The starting design is a 76-residue minibinder of three helices, set against a DUF4864 domain-containing protein from Cyanophyceae.

Target sequence: MGEHFLSEPALVPNSAQSAERSLSAADLAAIQTVITQQITAFQADEAAMAFSFASPEIQARFQTADQFMDMVRSEYPSVYRPQSVNFEAVEIVQGSPVQAVTLLGPAGQWVTAFYQMERQADDTWRIAGCILIPLPGETI

Starting design: MSEEEREILEYIVENLERNAAYMSDNMRPFIEAAIKRIREYLSGDDEDGGERTPSAAFFLAHLQRVLARARRRRRR

Modelled complex:
Amino acid sequence: MGEHFLSEPALVPNSAQSAERSLSAADLAAIQTVITQQITAFQADEAAMAFSFASPEIQARFQTADQFMDMVRSEYPSVYRPQSVNFEAVEIVQGSPVQAVTLLGPAGQWVTAFYQMERQADDTWRIAGCILIPLPGETI
Amino acid sequence: MSEEEREILEYIVENLERNAAYMSDNMRPFIEAAIKRIREYLSGDDEDGGERTPSAAFFLAHLQRVLARARRRRRR
Repeated sequence: MGEHFLSEPALVPNSAQSAERSLSAADLAAIQTVITQQITAFQADEAAMAFSFASPEIQARFQTADQFMDMVRSEYPSVYRPQSVNFEAVEIVQGSPVQAVTLLGPAGQWVTAFYQMERQADDTWRIAGCILIPLPGETI
Repeated sequence: MSEEEREILEYIVENLERNAAYMSDNMRPFIEAAIKRIREYLSGDDEDGGERTPSAAFFLAHLQRVLARARRRRRR
């Protein structure tokens, strides 16, 4: 019986209902804006602002904006200090939009970030997760 | 598969495993399934007993594109 959602139930859509499978052009622009605003906050070392774009689940996991910023500095250097940001495709994954973003990291490494986006009750978007897939040997 | 492609995939799996604990709970099982599929591919176990999930397919399609770029640069 794993711990529930991971092995037995069909992976149900998250709280962003399946009715959101077809994203509008405004939704796509809003998603890109949220990701861009968080990256800008990282570049300005604005921990509270950067943390504000994270979903409630992520905010609860890290407790404070400073703890979140420390994690980003250590585990997500290409998000913390990208040399370039290129938005790619968005796909719905289990009811959530996932935005792929290709980043050029601070050491010249190429990384793709997969941002899981979560629509809030007020129709704004927050980042519910970020997974990095780095490319070895892609340095300056 | 070439030796370089194997090394790229192994590097990617190791990085995903290190970062898997810092994602939302509902994304973790899909990333873990993608890792499992990559490892099955690396082992040569291509029997279709582990069907790809939709989210794993999204990540695997991106990884295939990454590998294709690496292959083209190697030829150059």

The binder's first helix lies along target Ile133, Pro134 and Pro136. The following loop and second helix reach target Arg61, Gln116 and Ile131, while the third helix crosses the strands bearing target Val93, Val98 and Phe114. All structures and binding effects described here come from computation rather than experiment. Each mutant is compared with its parent, the best design up to that point.

## Leu16 to Gln

Where Leu16 becomes Gln, the binder's predicted affinity slips. The leucine, in the first helix, only grazes target Ile131 and Ile133, yet the mutant cannot be placed reliably. A polar amide may suit these nonpolar neighbours poorly, or may unsettle the binder's own fold.

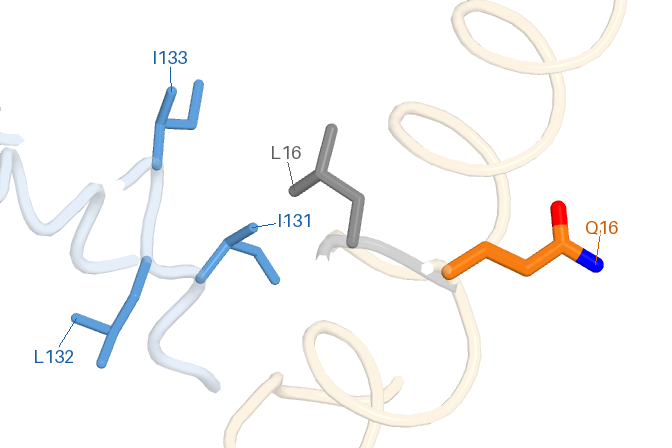
Leu16 to Gln, overlaid on the parent's pose, with the old side chain gray, the new one orange, and target Ile131, Leu132 and Ile133 blue. In every panel, a dashed line is a polar contact in that particular model; the description keeps to bonds found in a majority of the models.

## Met27 to Val

What Met27 to Val does to modelled binding is weaken it. Methionine extends from the second helix to target Gln116 and Ile131. The mutant has no dependable pose, but the shorter, branched valine plausibly lacks that reach.

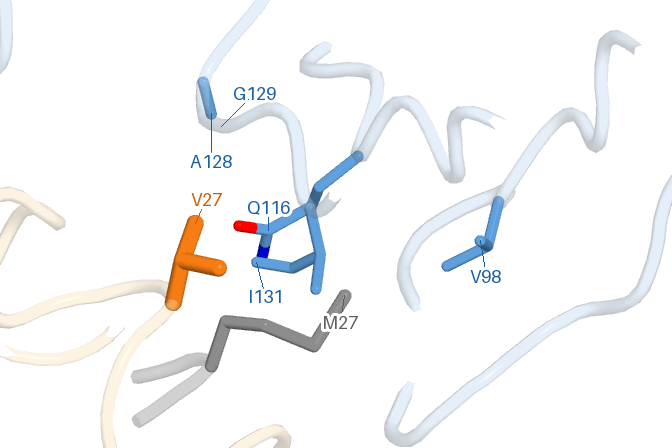
Met27 to Val, overlaid on the parent's pose beside target Gln116 and Ile131.

## Ile31 to Leu and His62 to Phe

Once Ile31 becomes Leu and His62 becomes Phe, the binder is expected to grip more tightly than its parent. Position 31 touches target Ile131 either way. In the third helix, histidine's hydrogen bond to target Thr112 gives way to a phenyl ring lying against Ala89, Val90, Glu91, Val98 and Phe114. This largely nonpolar patch probably suits phenylalanine, although the pose also shifts and neither substitution is tested alone. Both are carried forward.

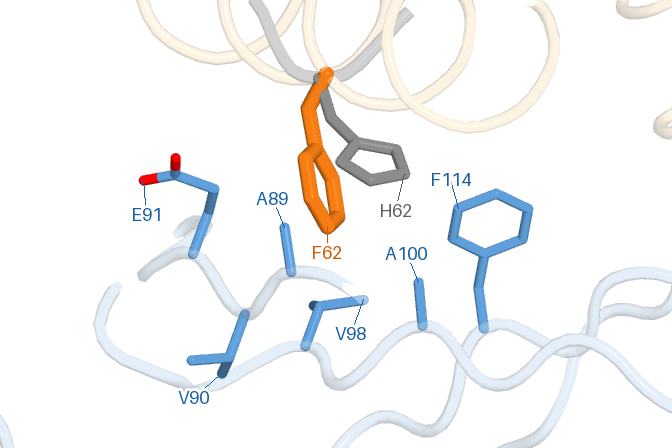
His62 to Phe, with the old binder overlaid on the new pose, near target Val90, Val98 and Phe114.

## Asp25 to Gln and Phe59 to Tyr

By the model's reckoning, Asp25 to Gln with Phe59 to Tyr gives a weaker binder. Aspartate forms a salt bridge with target Arg61, despite lying near the like-charged Glu57; neutral glutamine finds no lasting partner. The adjacent binder loop also loses hydrogen bonds to target Cys130 and Gln116. Either ring at position 59 meets target Val93, so suspicion falls on position 25, without proof.

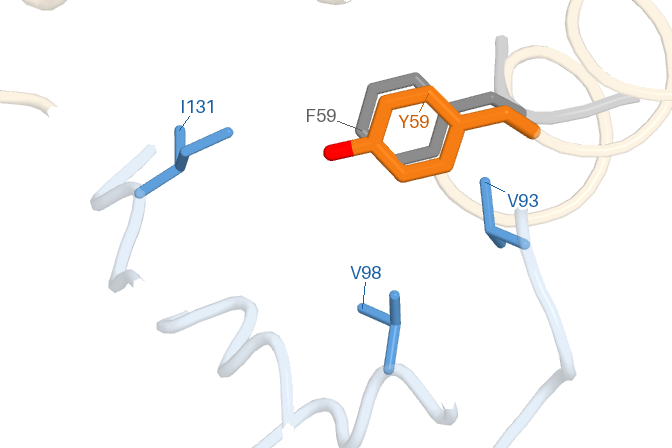
Phe59 to Tyr beside target Val93, Val98 and Ile131.

## Leu31 to Ile and Phe62 to Tyr

Where Leu31 reverts to Ile and Phe62 becomes Tyr, computed affinity falls steeply. The parent's residues contact target Ile131 and the patch around Val98, respectively, whereas the mutant finds no convincing placement. Burying tyrosine's hydroxyl could be costly, though the reversion may contribute.

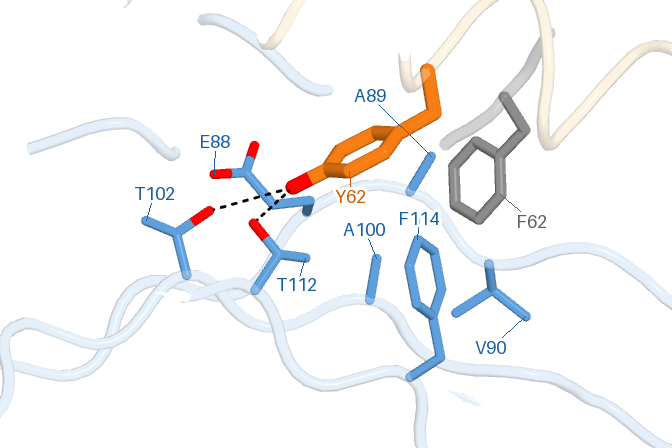
Phe62 to Tyr among target Ala89, Val90, Ala100 and Phe114.

## Ser24 to Pro and Val66 to Thr

The predicted effect of Ser24 to Pro with Val66 to Thr is to weaken binding. Serine hydrogen-bonds to target Gln116 and, backbone to backbone, to Ala128. Proline, lacking both a hydroxyl and an amide hydrogen, merely brushes target Arg61. In a shifted pose, position 66 leaves target Glu88, Ala100 and Phe114 for Trp110, Leu135 and a hydrogen bond to Thr112. These gains apparently fail to cover the losses.

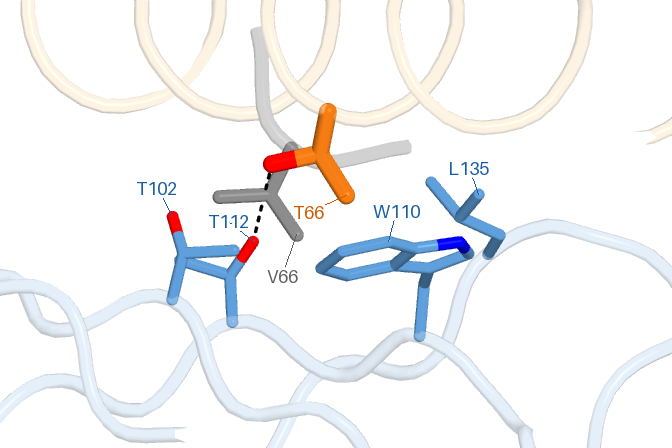
Val66 to Thr, with the old binder overlaid on the new pose, near target Trp110, Thr112 and Leu135.

## Ile8 to Ala and Leu67 to Val

Once Ile8 becomes Ala and Leu67 becomes Val, the modelled grip loosens. Ile8 only skims target Pro136, but Leu67 rests against Thr112, Phe114 and Ile133. Both substitutions remove nonpolar bulk, a possible cause, though the mutant's position on the target is uncertain.

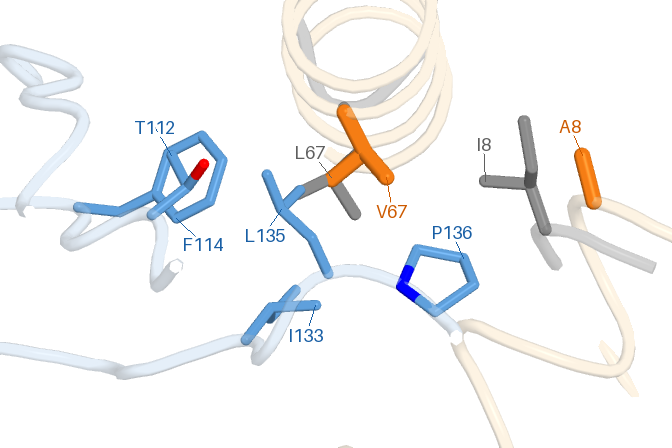
Leu67 to Val and Ile8 to Ala near target Phe114, Ile133 and Pro136.

## Asn19 to Gln

The model rates the Asn19 to Gln mutant a weaker binder than the parent. Both amides hydrogen-bond to the backbone of target Leu132, but glutamine loses the contact with Ile131. The pose shifts and the first helix trades contacts, suggesting that the longer side chain keeps its bond at some cost to the surrounding fit.

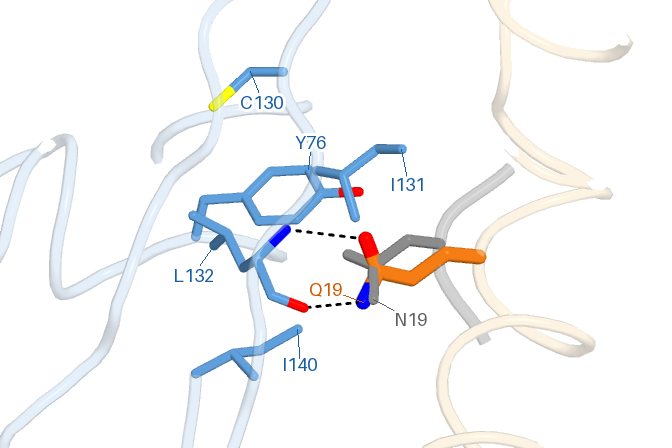
Asn19 to Gln beside target Tyr76, Ile131 and Leu132.

## Met23 to Asn

Where Met23 becomes Asn, expected affinity drops. This loop methionine leans on target Ile131 while its backbone hydrogen-bonds to Arg61. No trustworthy pose emerges for the mutant; short, polar asparagine is presumably a poor partner for isoleucine.

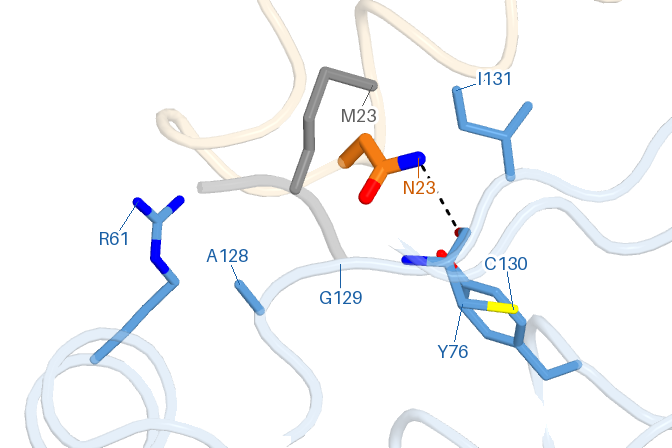
Met23 to Asn near target Arg61, Cys130 and Ile131.

## Ala70 to Leu

What Ala70 to Leu does to predicted binding is weaken it severely. Alanine sits against target Leu135, and with leucine the binder has no clear placement. The third helix probably passes too close here to admit a large side chain.

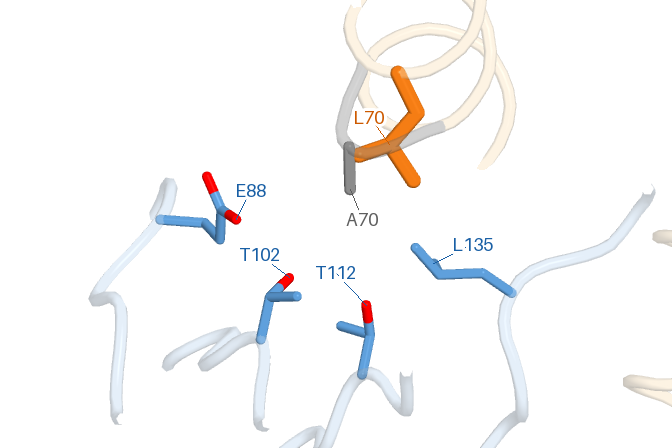
Ala70 to Leu, overlaid on the parent's pose near target Thr102, Thr112 and Leu135.

## Phe58 to Lys and Arg75 to Tyr

Once Phe58 becomes Lys and Arg75 becomes Tyr, the binder is predicted to hold about as tightly as before. Lysine preserves the contact with target Glu91 and adds a hydrogen bond to the Ile92 backbone. Tyrosine reaches target Glu138, whereas arginine had no regular partner. The added contacts bring no evident net benefit, and the parent is retained.

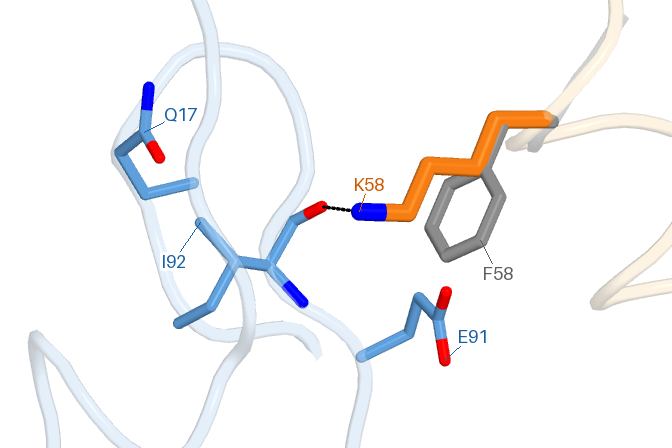
Phe58 to Lys beside target Glu91 and Ile92.

## Leu31 to Val

By the model's reckoning, Leu31 to Val makes a poorer binder. Leucine sits against target Ile131, which valine scarcely reaches, and binder Tyr11 loses contact with target Ile133. Side-chain length seems to matter at position 31.

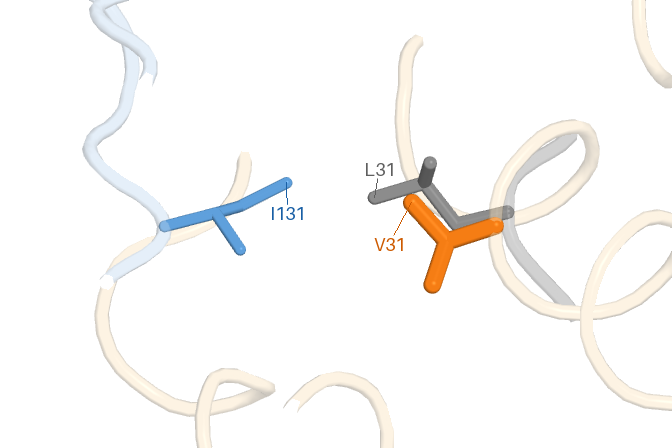
Leu31 to Val opposite target Ile131.

## Phe62 to Tyr and Arg71 to Lys

Where Phe62 becomes Tyr and Arg71 becomes Lys, computed affinity plunges. In the parent, Phe62 occupies the target's Val98 and Phe114 patch and Arg71 touches Pro136; the mutant's pose is unresolved. Two heavy losses now share Tyr62, which implicates its hydroxyl, although each includes a second substitution.

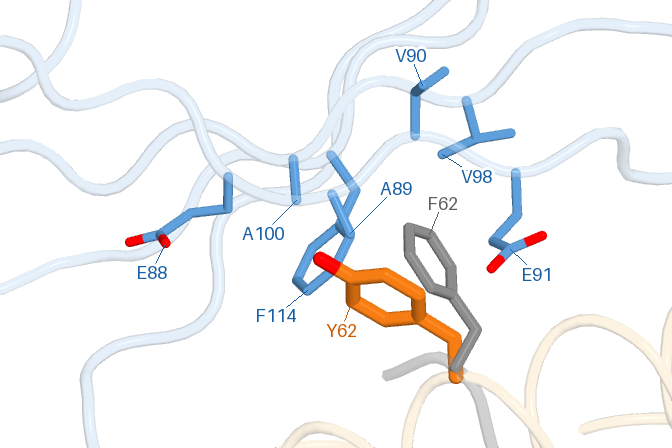
Phe62 to Tyr, overlaid on the parent's pose among target Val90, Val98 and Phe114.

## Tyr11 to Ala

What Tyr11 to Ala does to modelled binding is strengthen it greatly. Tyrosine lies along target Ile133 through Pro136 and hydrogen-bonds to the Pro134 backbone. Alanine makes only glancing contact with Ile133 and Pro134, while binder Glu7 now meets target Pro136. The contacts do not explain so large a gain; perhaps the ring hinders the seating of the first helix. This mutant becomes the parent.

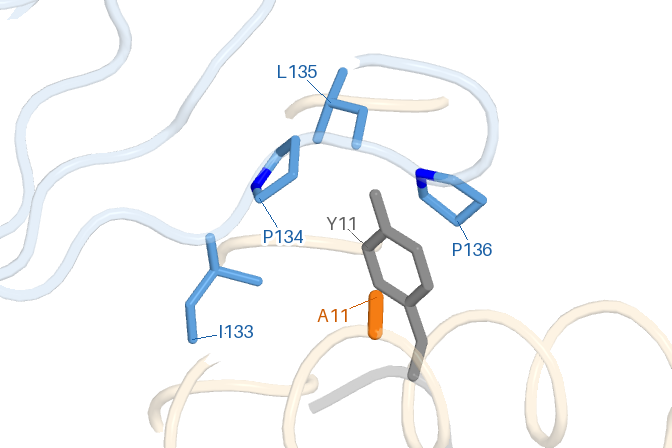
Tyr11 to Ala alongside target Ile133, Pro134, Leu135 and Pro136.

## Tyr22 to Glu and Val66 to Ile

Once Tyr22 becomes Glu and Val66 becomes Ile, the expected grip is far looser. Tyrosine nestles among target Ile58, Phe68, Met71 and Tyr76, its backbone bonded to that of Cys130, while valine meets Glu88, Ala100 and Phe114. The mutant cannot be positioned with confidence. A charge in tyrosine's hydrophobic site is a likely penalty, but crowding by isoleucine is also possible.

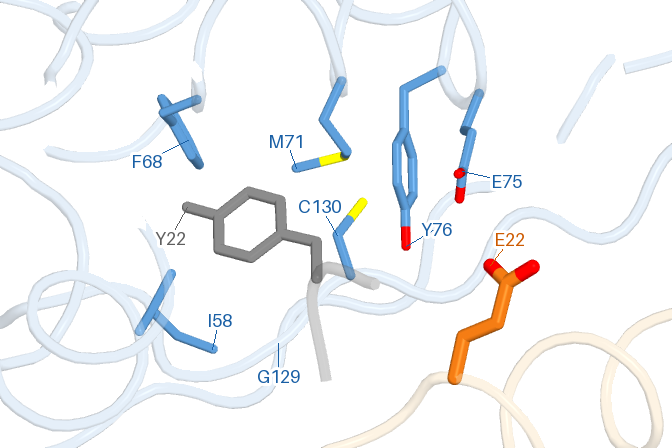
Tyr22 to Glu, overlaid on the parent's pose among target Ile58, Phe68, Met71 and Tyr76.

## Phe30 to Leu and Ser55 to Asn

The model judges the mutant with Phe30 to Leu and Ser55 to Asn a far stronger binder. Position 30 gives up target Val93 but keeps Gln94, which position 55 lightly touches both before and after. Binder Asn26 gains hydrogen bonds to target Gln94 and Gln116. The second helix may therefore settle better, though the credit cannot be divided. Both substitutions are kept.

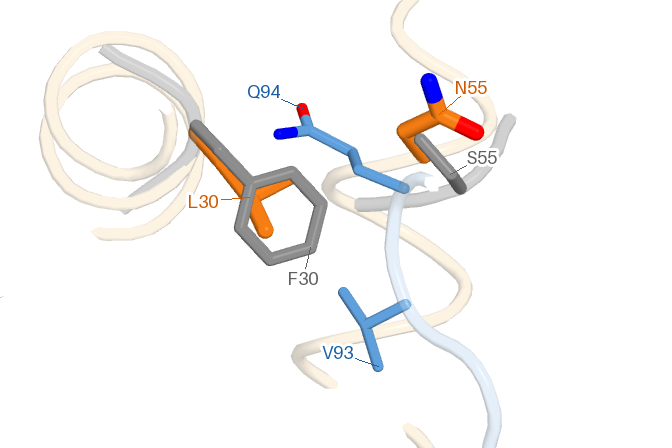
Phe30 to Leu and Ser55 to Asn beside target Val93 and Gln94.

## The resulting design

The best design overall combines Tyr11 to Ala, Phe30 to Leu, Ile31 to Leu, Ser55 to Asn and His62 to Phe. It is predicted to bind far better than the starting design, with a confidently modelled interface.

Final design: MSEEEREILEAIVENLERNAAYMSDNMRPLLEAAIKRIREYLSGDDEDGGERTPNAAFFLAFLQRVLARARRRRRR

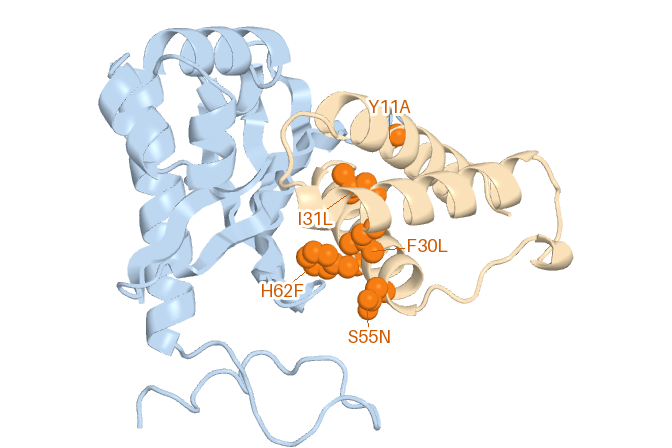
The final complex, with the target pale blue, the binder pale orange and side chains that differ from the start as orange spheres.

The predictions favor a binder that covers this target's strands with nonpolar side chains of well-matched size. On the third helix, these are Phe62, Val66 and Leu67 around target Phe114, and a small Ala70 against Leu135. Near target Ile131, binder Leu16, Met23, Met27 and Leu31 are preferred to the polar or shorter replacements tried, and aromatic Tyr22 suits the site at target Met71 and Tyr76. The favored polar anchors are Asn19 to the backbone of target Leu132, Ser24 and Asn26 to Gln116, and acidic Asp25 to Arg61.

The predictions also favor alanine over tyrosine at binder position 11, and Leu30 together with Asn55. They argue against bulk at position 70 and, less certainly because these substitutions came in pairs, against tyrosine at 62, a negative charge at 22, proline at 24 and loss of the charge at 25.